Researcher: A tryptophan on one strand marks this site on a cupin domain-containing protein from an unclassified Pseudomonas. The binder is a nanobody, numbered sequentially along its chain.

Target: MSNTIHFKRDEMVYSSYGGQPLNRAAICRLVGTDESQTMGAGIAYFDDISINWTVLYDELIVVLEGEFELVLGETTIAAKPGDVIWIPEKTPLAYSGKKAKVFYALYPVNWSN

Starting nanobody: QVQLQESGGGLVQAGGSLRLSCAVSGSVSSIYVVGWYRQAPGKQREFVASIFSDGSTNYRDSVKGRFTISRDNAKNTVYLQMNSLKPEDTAVYYCNALDYRSQPLTGDDGYWGQGTQVTVSS

The two are predicted to dock like this:
């Protein structure tokens, strides 16, 4: 049984990820296995970087700021604030962007199990 | 399965040097980046430096020019040479390794060592 949580923008704390310094790739994980049995969610930031991954979950991304890019083989999706991207599990991709901040949601939250 | 063991921490005077080692064992061929992080009491763990399988490196701005990350592939060991140490470098230093299953959107995933204490006295 989880409670409703208000994540205030000015109280969010970001950490580096992907072996990158904080100003290149940062994440604020909001909803994980401590909060949810189903969905996970957070905010990610990418600047002048390309991070290869094959998602192990279904993912929705909403672009909040900057220019987000999603590389899918030979195709690149360029997305602006307000755009939404659906990514089904097992999609090989690269996350990229220029000062891009995105909200992500994913299912299942325990994908690493 | 990947195991990481840090060593080389200790007490050193300001201006001094230390070299940290991170011995990586197990399924090491799948590792694409090894990094050093540090955590001072009451603070968040922070990125220090990383070295990728292609040899490229990244550094936190406050340590550039003072710290050097390097790798000995024969020993599967990553080093952090720390020069010109300052009291603000005092922290527990952790080694982290990411493999192909490490999710980029979960910045603390992968394999972690137990940490080694670095104390820089003024």
């Amino acid at each position: 049984m989880s409670n409703t949580i208000h994540f205030k923008r000015d109280e969010m704390v970001y950490s580096s990820y992907g072996g990158q310094p904080l100003n290149r790739a940062a994440i604020c994980r909001l909803v994980g296995t401590d909060e949810s049995q189903t969905m996970g969610a957070g905010i990610a930031y990418f600047d002048d970087i390309s991070i290869n991954w094959t998602v192990l979950y279904d993912e929705l991304i909403v672009v909040l700021e900057g220019e987000f890019e999603l590389v899918l083989g030979e195709t690149t999706i360029a997305a602006k604030p307000g755009d939404v991207i659906w990514i089904p599990e097992k999609t090989p991709l690269a996350y990229s962007g220029k000062k891009a901040k995105v909200f992500y949601a994913l299912y299942p939250v325990n994908w690493s199990n | 399965q990947v195991q990481l063991q840090e060593s080389g921490g200790g007490l050193v005077q300001a201006g001094g040097s230390l070299r940290l080692s991170c011995a990586v064992s197990g399924s090491v061929s799948s590792i694409y980046v090894v990094g050093w992080y540090r955590q001072a009491p009451g603070k968040q763990r922070e990125f220090v430096a990383s070295i990728f399988s292609d040899g490229s490196t990244n550094y936190r701005d406050s340590v550039k020019g003072r710290f050097t990350i390097s790798r000995d592939n024969a020993k599967n060991t990553v080093y952090l040479q720390m020069n010109s140490l300052k009291p603000e470098d005092t922290a527990v230093y952790y080694c982290n390794a990411l493999d192909y299953r490490s999710q980029p959107l979960t910045g603390d995933d992968g394999y972690w060592g137990q940490g080694t204490q670095v104390t820089v006295s003024s």

Modeller: That tryptophan is the target's W53. All structures and binding outcomes here are computed, not measured. Each step edits the template, the best design so far.

Researcher: What does S50I+L98A do?

Modeller: The predicted effect is strongly negative. In the template, CDR2's S50 hydrogen-bonds to the target's G19 backbone and CDR3's L98 rests against neighbouring G18. Isoleucine lacks the hydroxyl and alanine the reach, but the variant cannot be placed reliably.

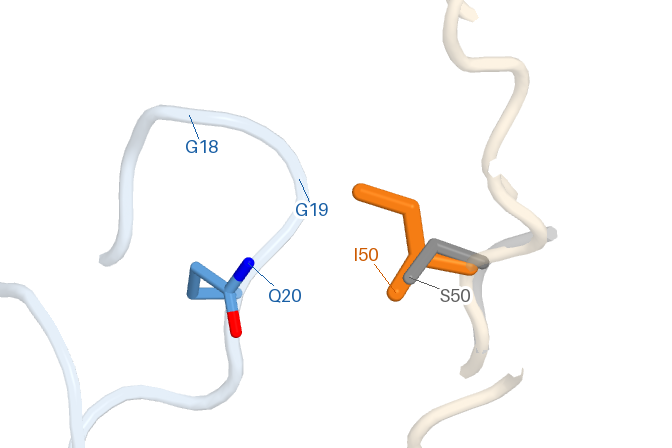
S50I overlaid on the template's pose near target G18, G19 and Q20, with the old side chain gray, the new orange and target residues blue. The close-ups each come from a single predicted structure, whose polar contacts are dashed; the description keeps to bonds found in a majority of the models.

Researcher: And Q103F+L105F, in CDR3?

Modeller: It is a poorer predicted binder. Binder Q103 originally touches target W53 and W111, and L105 meets target Y95 and Y104. With no trustworthy pose, neither new ring can be judged.

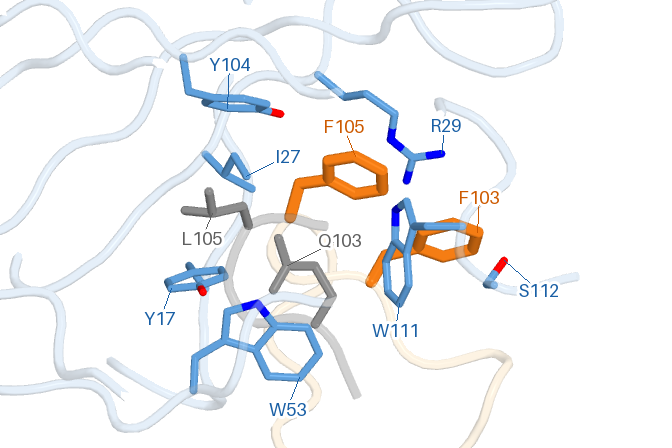
Q103F+L105F near target Y17, W53 and Y104.

Researcher: S102I+L105I?

Modeller: That is predicted to be damaging. Binder S102 has no stable contact to lose, so branching near the backbone at 105 may be responsible, though the pose is uncertain.

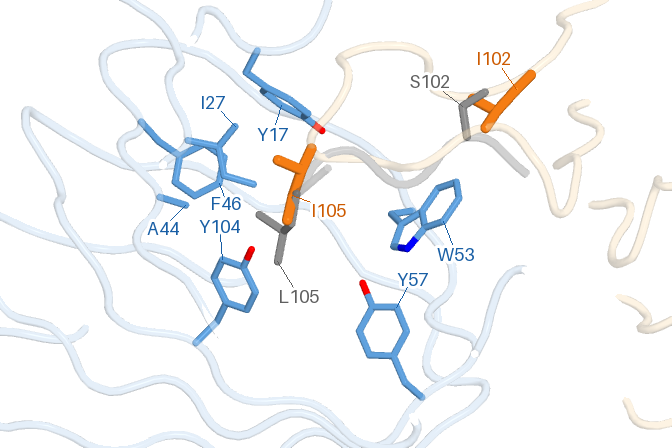
S102I+L105I near target F46, W53 and Y104.

Researcher: How about R101W+T106P?

Modeller: The predicted effect is negative. In the template, R101 grazes target W111 and T106 sits against it. Bulk or a stiffer backbone could interfere, but no dependable pose settles it.

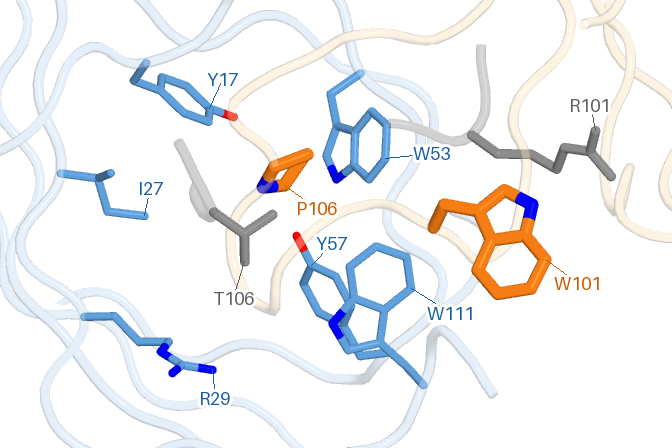
R101W+T106P near target W53, Y57 and W111.

Researcher: S102I+D109E?

Modeller: It is predicted to be tolerated, without gain, so the template stays. Binder I102 only brushes target W53 and W111, while E109 trades a faint contact with target R29 for others with S16 and Y17.

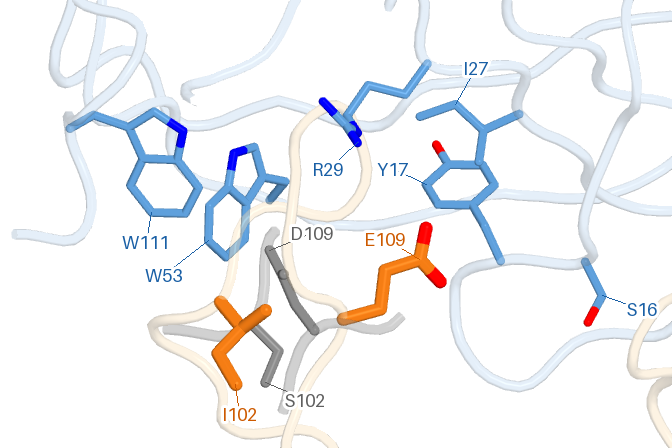
S102I+D109E near target S16, R29 and W53.

Researcher: What of L105V+T106Y?

Modeller: This makes a poorer predicted binder. Valine shortens the side chain facing target Y95 and Y104, and tyrosine enlarges the one on target W111. Their new positions are unresolved.

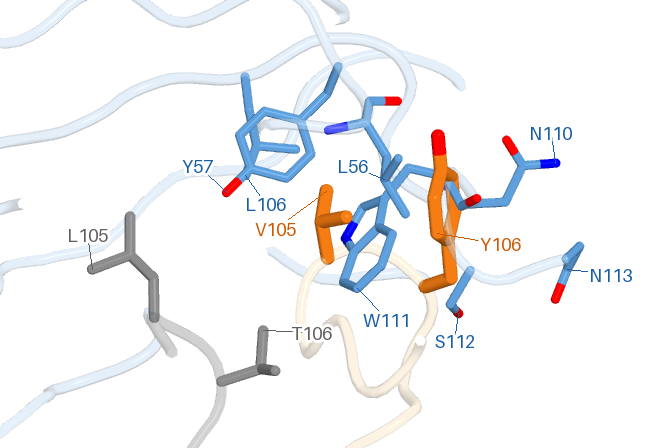
L105V+T106Y overlaid on the template's pose near target Y57, L106 and W111.

Researcher: P104A+T106A?

Modeller: The predicted effect is strongly positive, and this becomes the template. Binder P104 lay against target Y17, I51 and W53; A104 meets W53, Y57 and W111. Binder A106 adds target Y57 and L106, plus a backbone hydrogen bond to W111. The binder's Q103 and L105 gain backbone bonds to target Y17, R29 and Y57. Smaller residues may let CDR3 settle closer, though neither edit earns the credit alone.

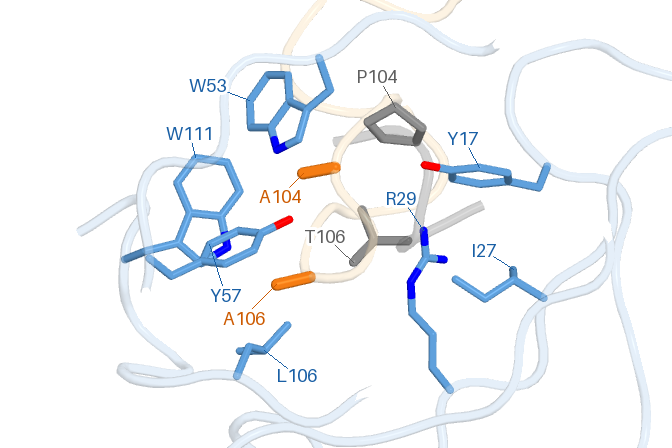
P104A+T106A near target W53, Y57 and W111.

Researcher: F52Y+Y100H?

Modeller: The predicted effect is neutral, and neither is kept. In CDR2, F52 touched target G19, whereas Y52 hydrogen-bonds to target Q20 and the G18 backbone. Binder H100 lies on target W53, as tyrosine did. The added bonds bring no net advantage.

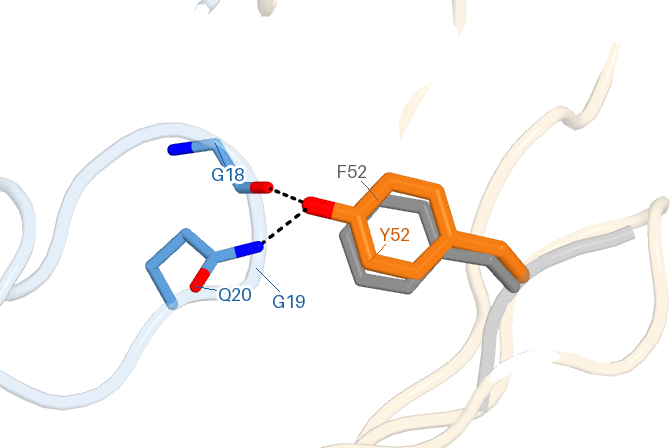
F52Y near target G18, G19 and Q20.

Researcher: S102T+L105I?

Modeller: The pair is predicted to be damaging. Binder T102 stays marginal. I105 reaches target A44 and F46 but loses leucine's backbone bonds to target R29, Y57 and Y104, while binder A106 loses its bond to W111. The loop probably sits less well.

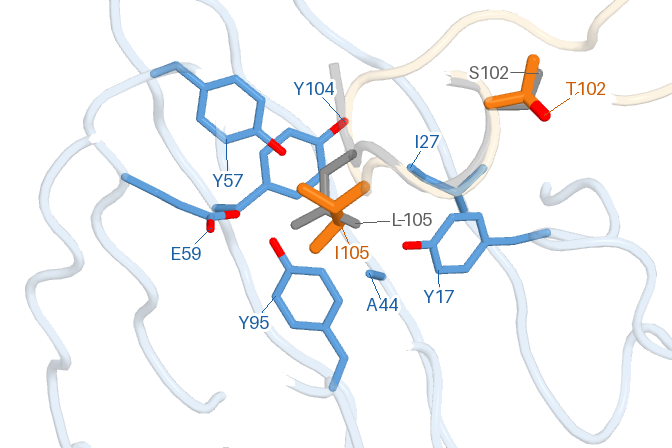
S102T+L105I near target Y17, Y57 and Y104.

Researcher: A104F+L105A?

Modeller: That is a much poorer predicted binder, with no credible pose. A ring may crowd alanine's place among target W53, Y57 and W111, while shrinking binder L105 could leave a cavity by target I27 and Y95.

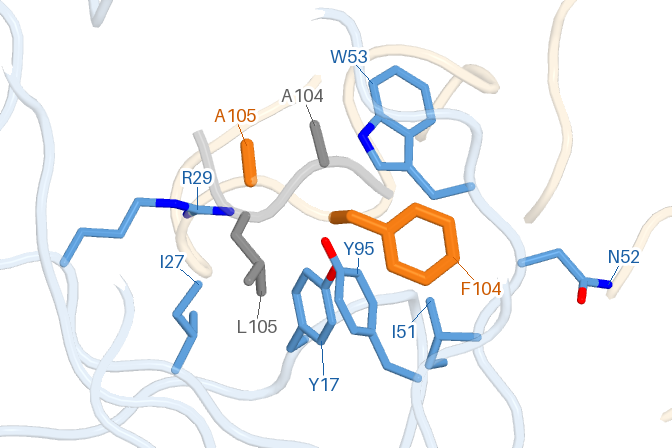
A104F+L105A overlaid on the template's pose near target I27, W53 and Y95.

Researcher: And Q103Y+A104Y?

Modeller: It is predicted to be very damaging. Binder Y103 moves from target W53 to G18 and I51, and the tyrosine at 104 keeps alanine's partners. However, the backbone bonds from binder L105 to target Y57 and from A106 to W111 vanish, suggesting that bulk displaces the loop.

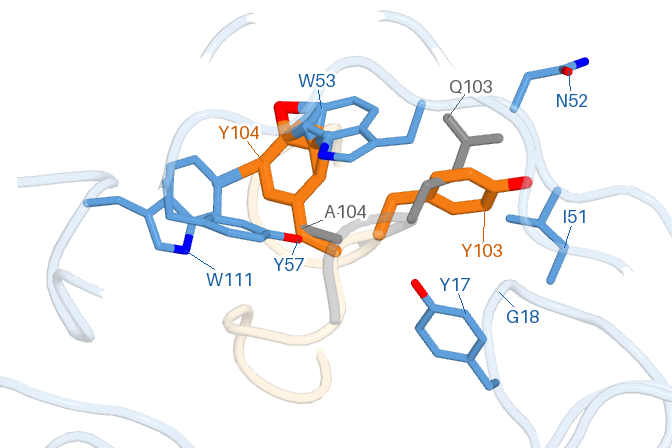
Q103Y+A104Y near target I51, W53 and W111.

Researcher: N58I+D109S?

Modeller: The predicted effect is sharply negative. In the template, CDR2's N58 touches target P21, and D109 forms a salt bridge with target R29. Serine cannot supply that charge, a plausible cause, but the variant's placement is unreliable.

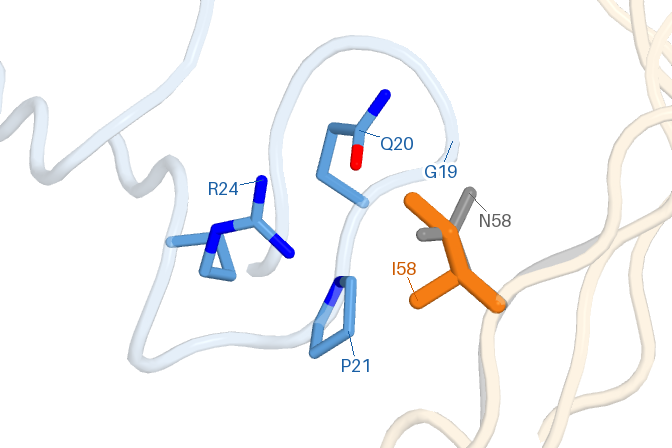
N58I overlaid on the template's pose near target Q20, P21 and R24.

Researcher: L105F+A106Y?

Modeller: It is a better predicted binder and the new template. Binder F105 keeps leucine's contacts and backbone bonds, adding target A44, F46 and E59, so it appears to fill this largely hydrophobic pocket more fully. Binder Y106 leaves target Y57 and L106 for G32, T33 and V109, hydrogen-bonding to T33 and retaining its backbone bond to W111. Both residues appeared in earlier losing pairs, so context seems to matter.

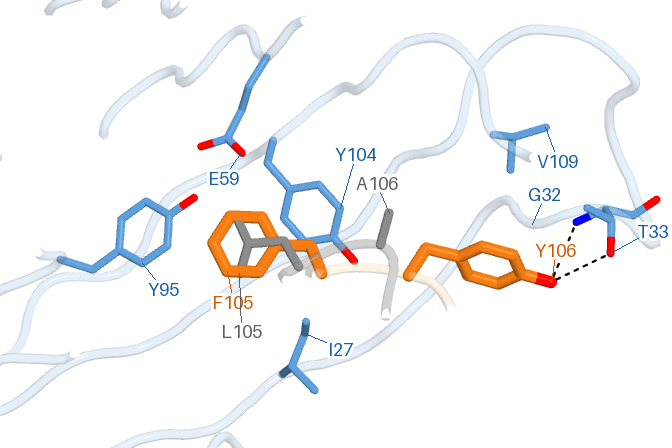
L105F+A106Y near target T33, Y95 and V109.

Researcher: R101E+Y106D?

Modeller: The predicted effect is negative. Binder E101 keeps arginine's contact with target W111 and adds L56. D106 hydrogen-bonds to W111 but abandons target G32, T33 and V109. Lost reach, or new charges beside nonpolar groups, could explain it.

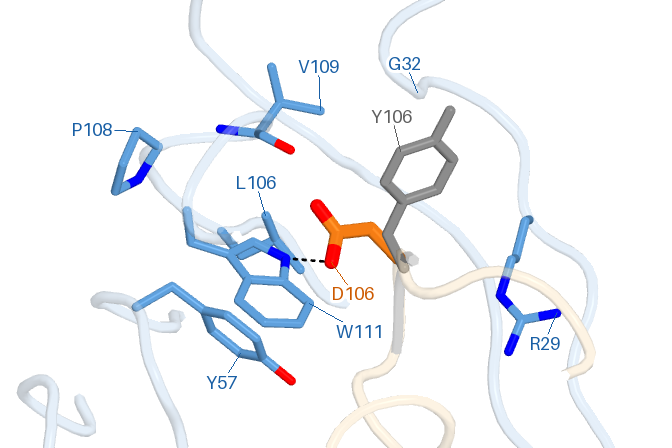
Y106D near target G32, V109 and W111.

Researcher: Q103D+F105L?

Modeller: This is predicted to be severely damaging. Binder D103 loses glutamine's hold on target Y17, N52 and W53, and L105 leaves the pocket, only skimming target R29. Leucine occupied that pocket earlier, so aspartate may be the main disruption.

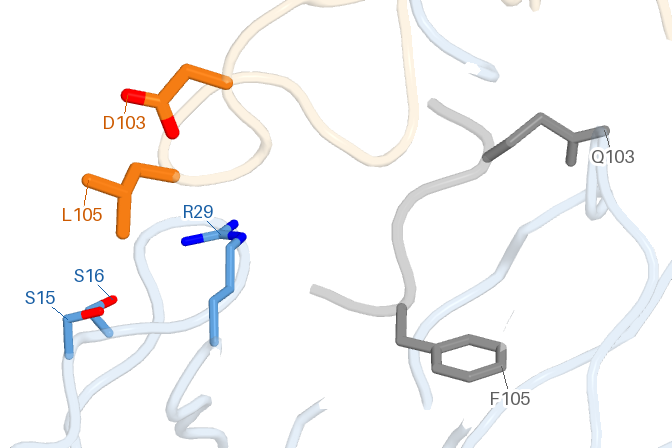
Q103D+F105L, with the old binder overlaid on the new pose, near target S15, S16 and R29.

Researcher: Y100H+Q103F?

Modeller: The pair is predicted to be advantageous and is carried forward. Binder H100 keeps tyrosine's contact with target W53 and its bond to the T54 backbone, adding packing on T54 and L56 and a backbone bond to W53. Binder F103 gives up glutamine's bond to target N52 but covers G18 and I51 as well as W53, a surface likely to suit a nonpolar ring. Their separate contributions are unknown.

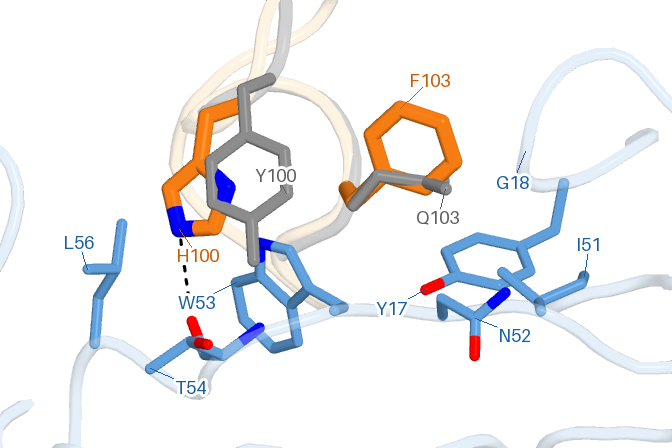
Y100H+Q103F near target I51, W53 and T54.

Researcher: H100Q+Y106G?

Modeller: A far poorer predicted binder results. Binder Q100 only grazes target W53, and G106 loses the contacts with target G32, T33 and V109. Removing both rings probably loosens the loop on two sides.

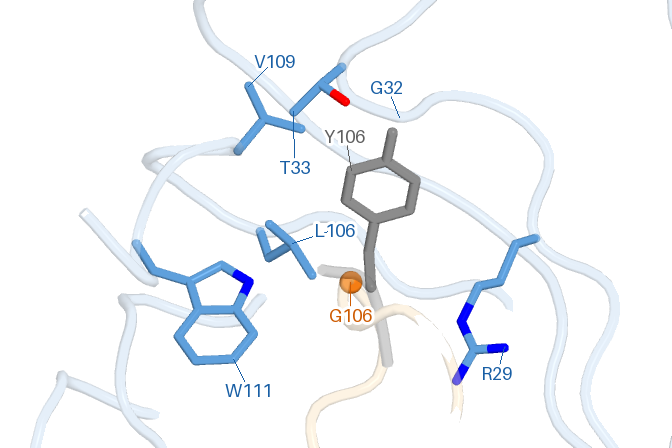
Y106G near target G32, T33 and W111.

Researcher: L98I+Y106N?

Modeller: The predicted effect is heavily negative. Binder I98 makes only faint contact with target G18, where leucine sat snugly. N106 bonds to the target's V109 backbone but loses T33, presumably being too short to replace tyrosine.

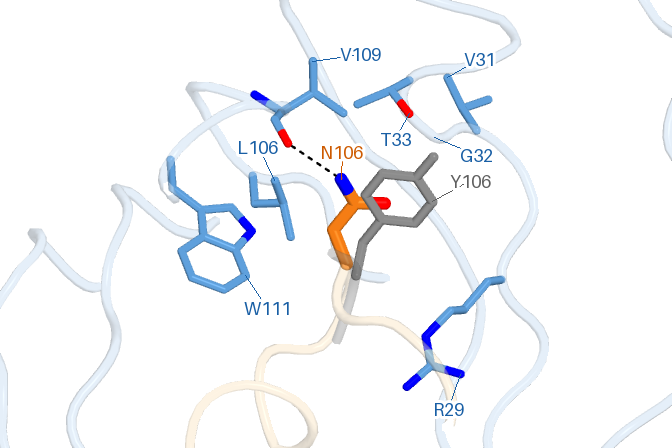
Y106N near target T33, L106 and V109.

Researcher: Which design comes out best?

Modeller: The one carrying Y100H+Q103F+P104A+L105F+T106Y, a far better predicted binder than the start, with a confidently modelled interface.

Final nanobody: QVQLQESGGGLVQAGGSLRLSCAVSGSVSSIYVVGWYRQAPGKQREFVASIFSDGSTNYRDSVKGRFTISRDNAKNTVYLQMNSLKPEDTAVYYCNALDHRSFAFYGDDGYWGQGTQVTVSS

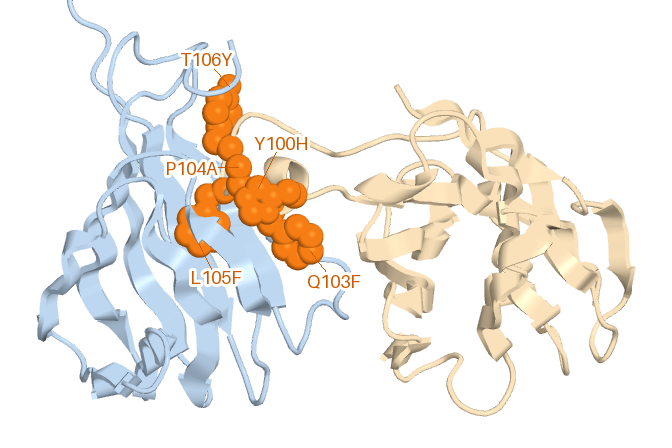
The final complex, with the target pale blue, the binder pale orange and changed side chains as orange spheres.

Researcher: What does this target want from a binder?

Modeller: The predictions favor a CDR3 that combines close backbone hydrogen bonding with well-placed rings. Binder H100 and F103 lie against target W53. Position 104 stays small, F105 fills the pocket by target F46, Y95 and Y104, and Y106 reaches target T33. Keep an acid at binder 109 for target R29, and retain L98, S50 and N58 along the target's G18 to P21 loop.

The predictions disfavor rings at binder 104, aspartate at 103, isoleucine, valine or alanine at 105, and replacing Y106 with aspartate, asparagine or glycine. These lessons come from paired edits, and the rings at 103, 105 and 106 are favored only in designs that already have alanine at 104.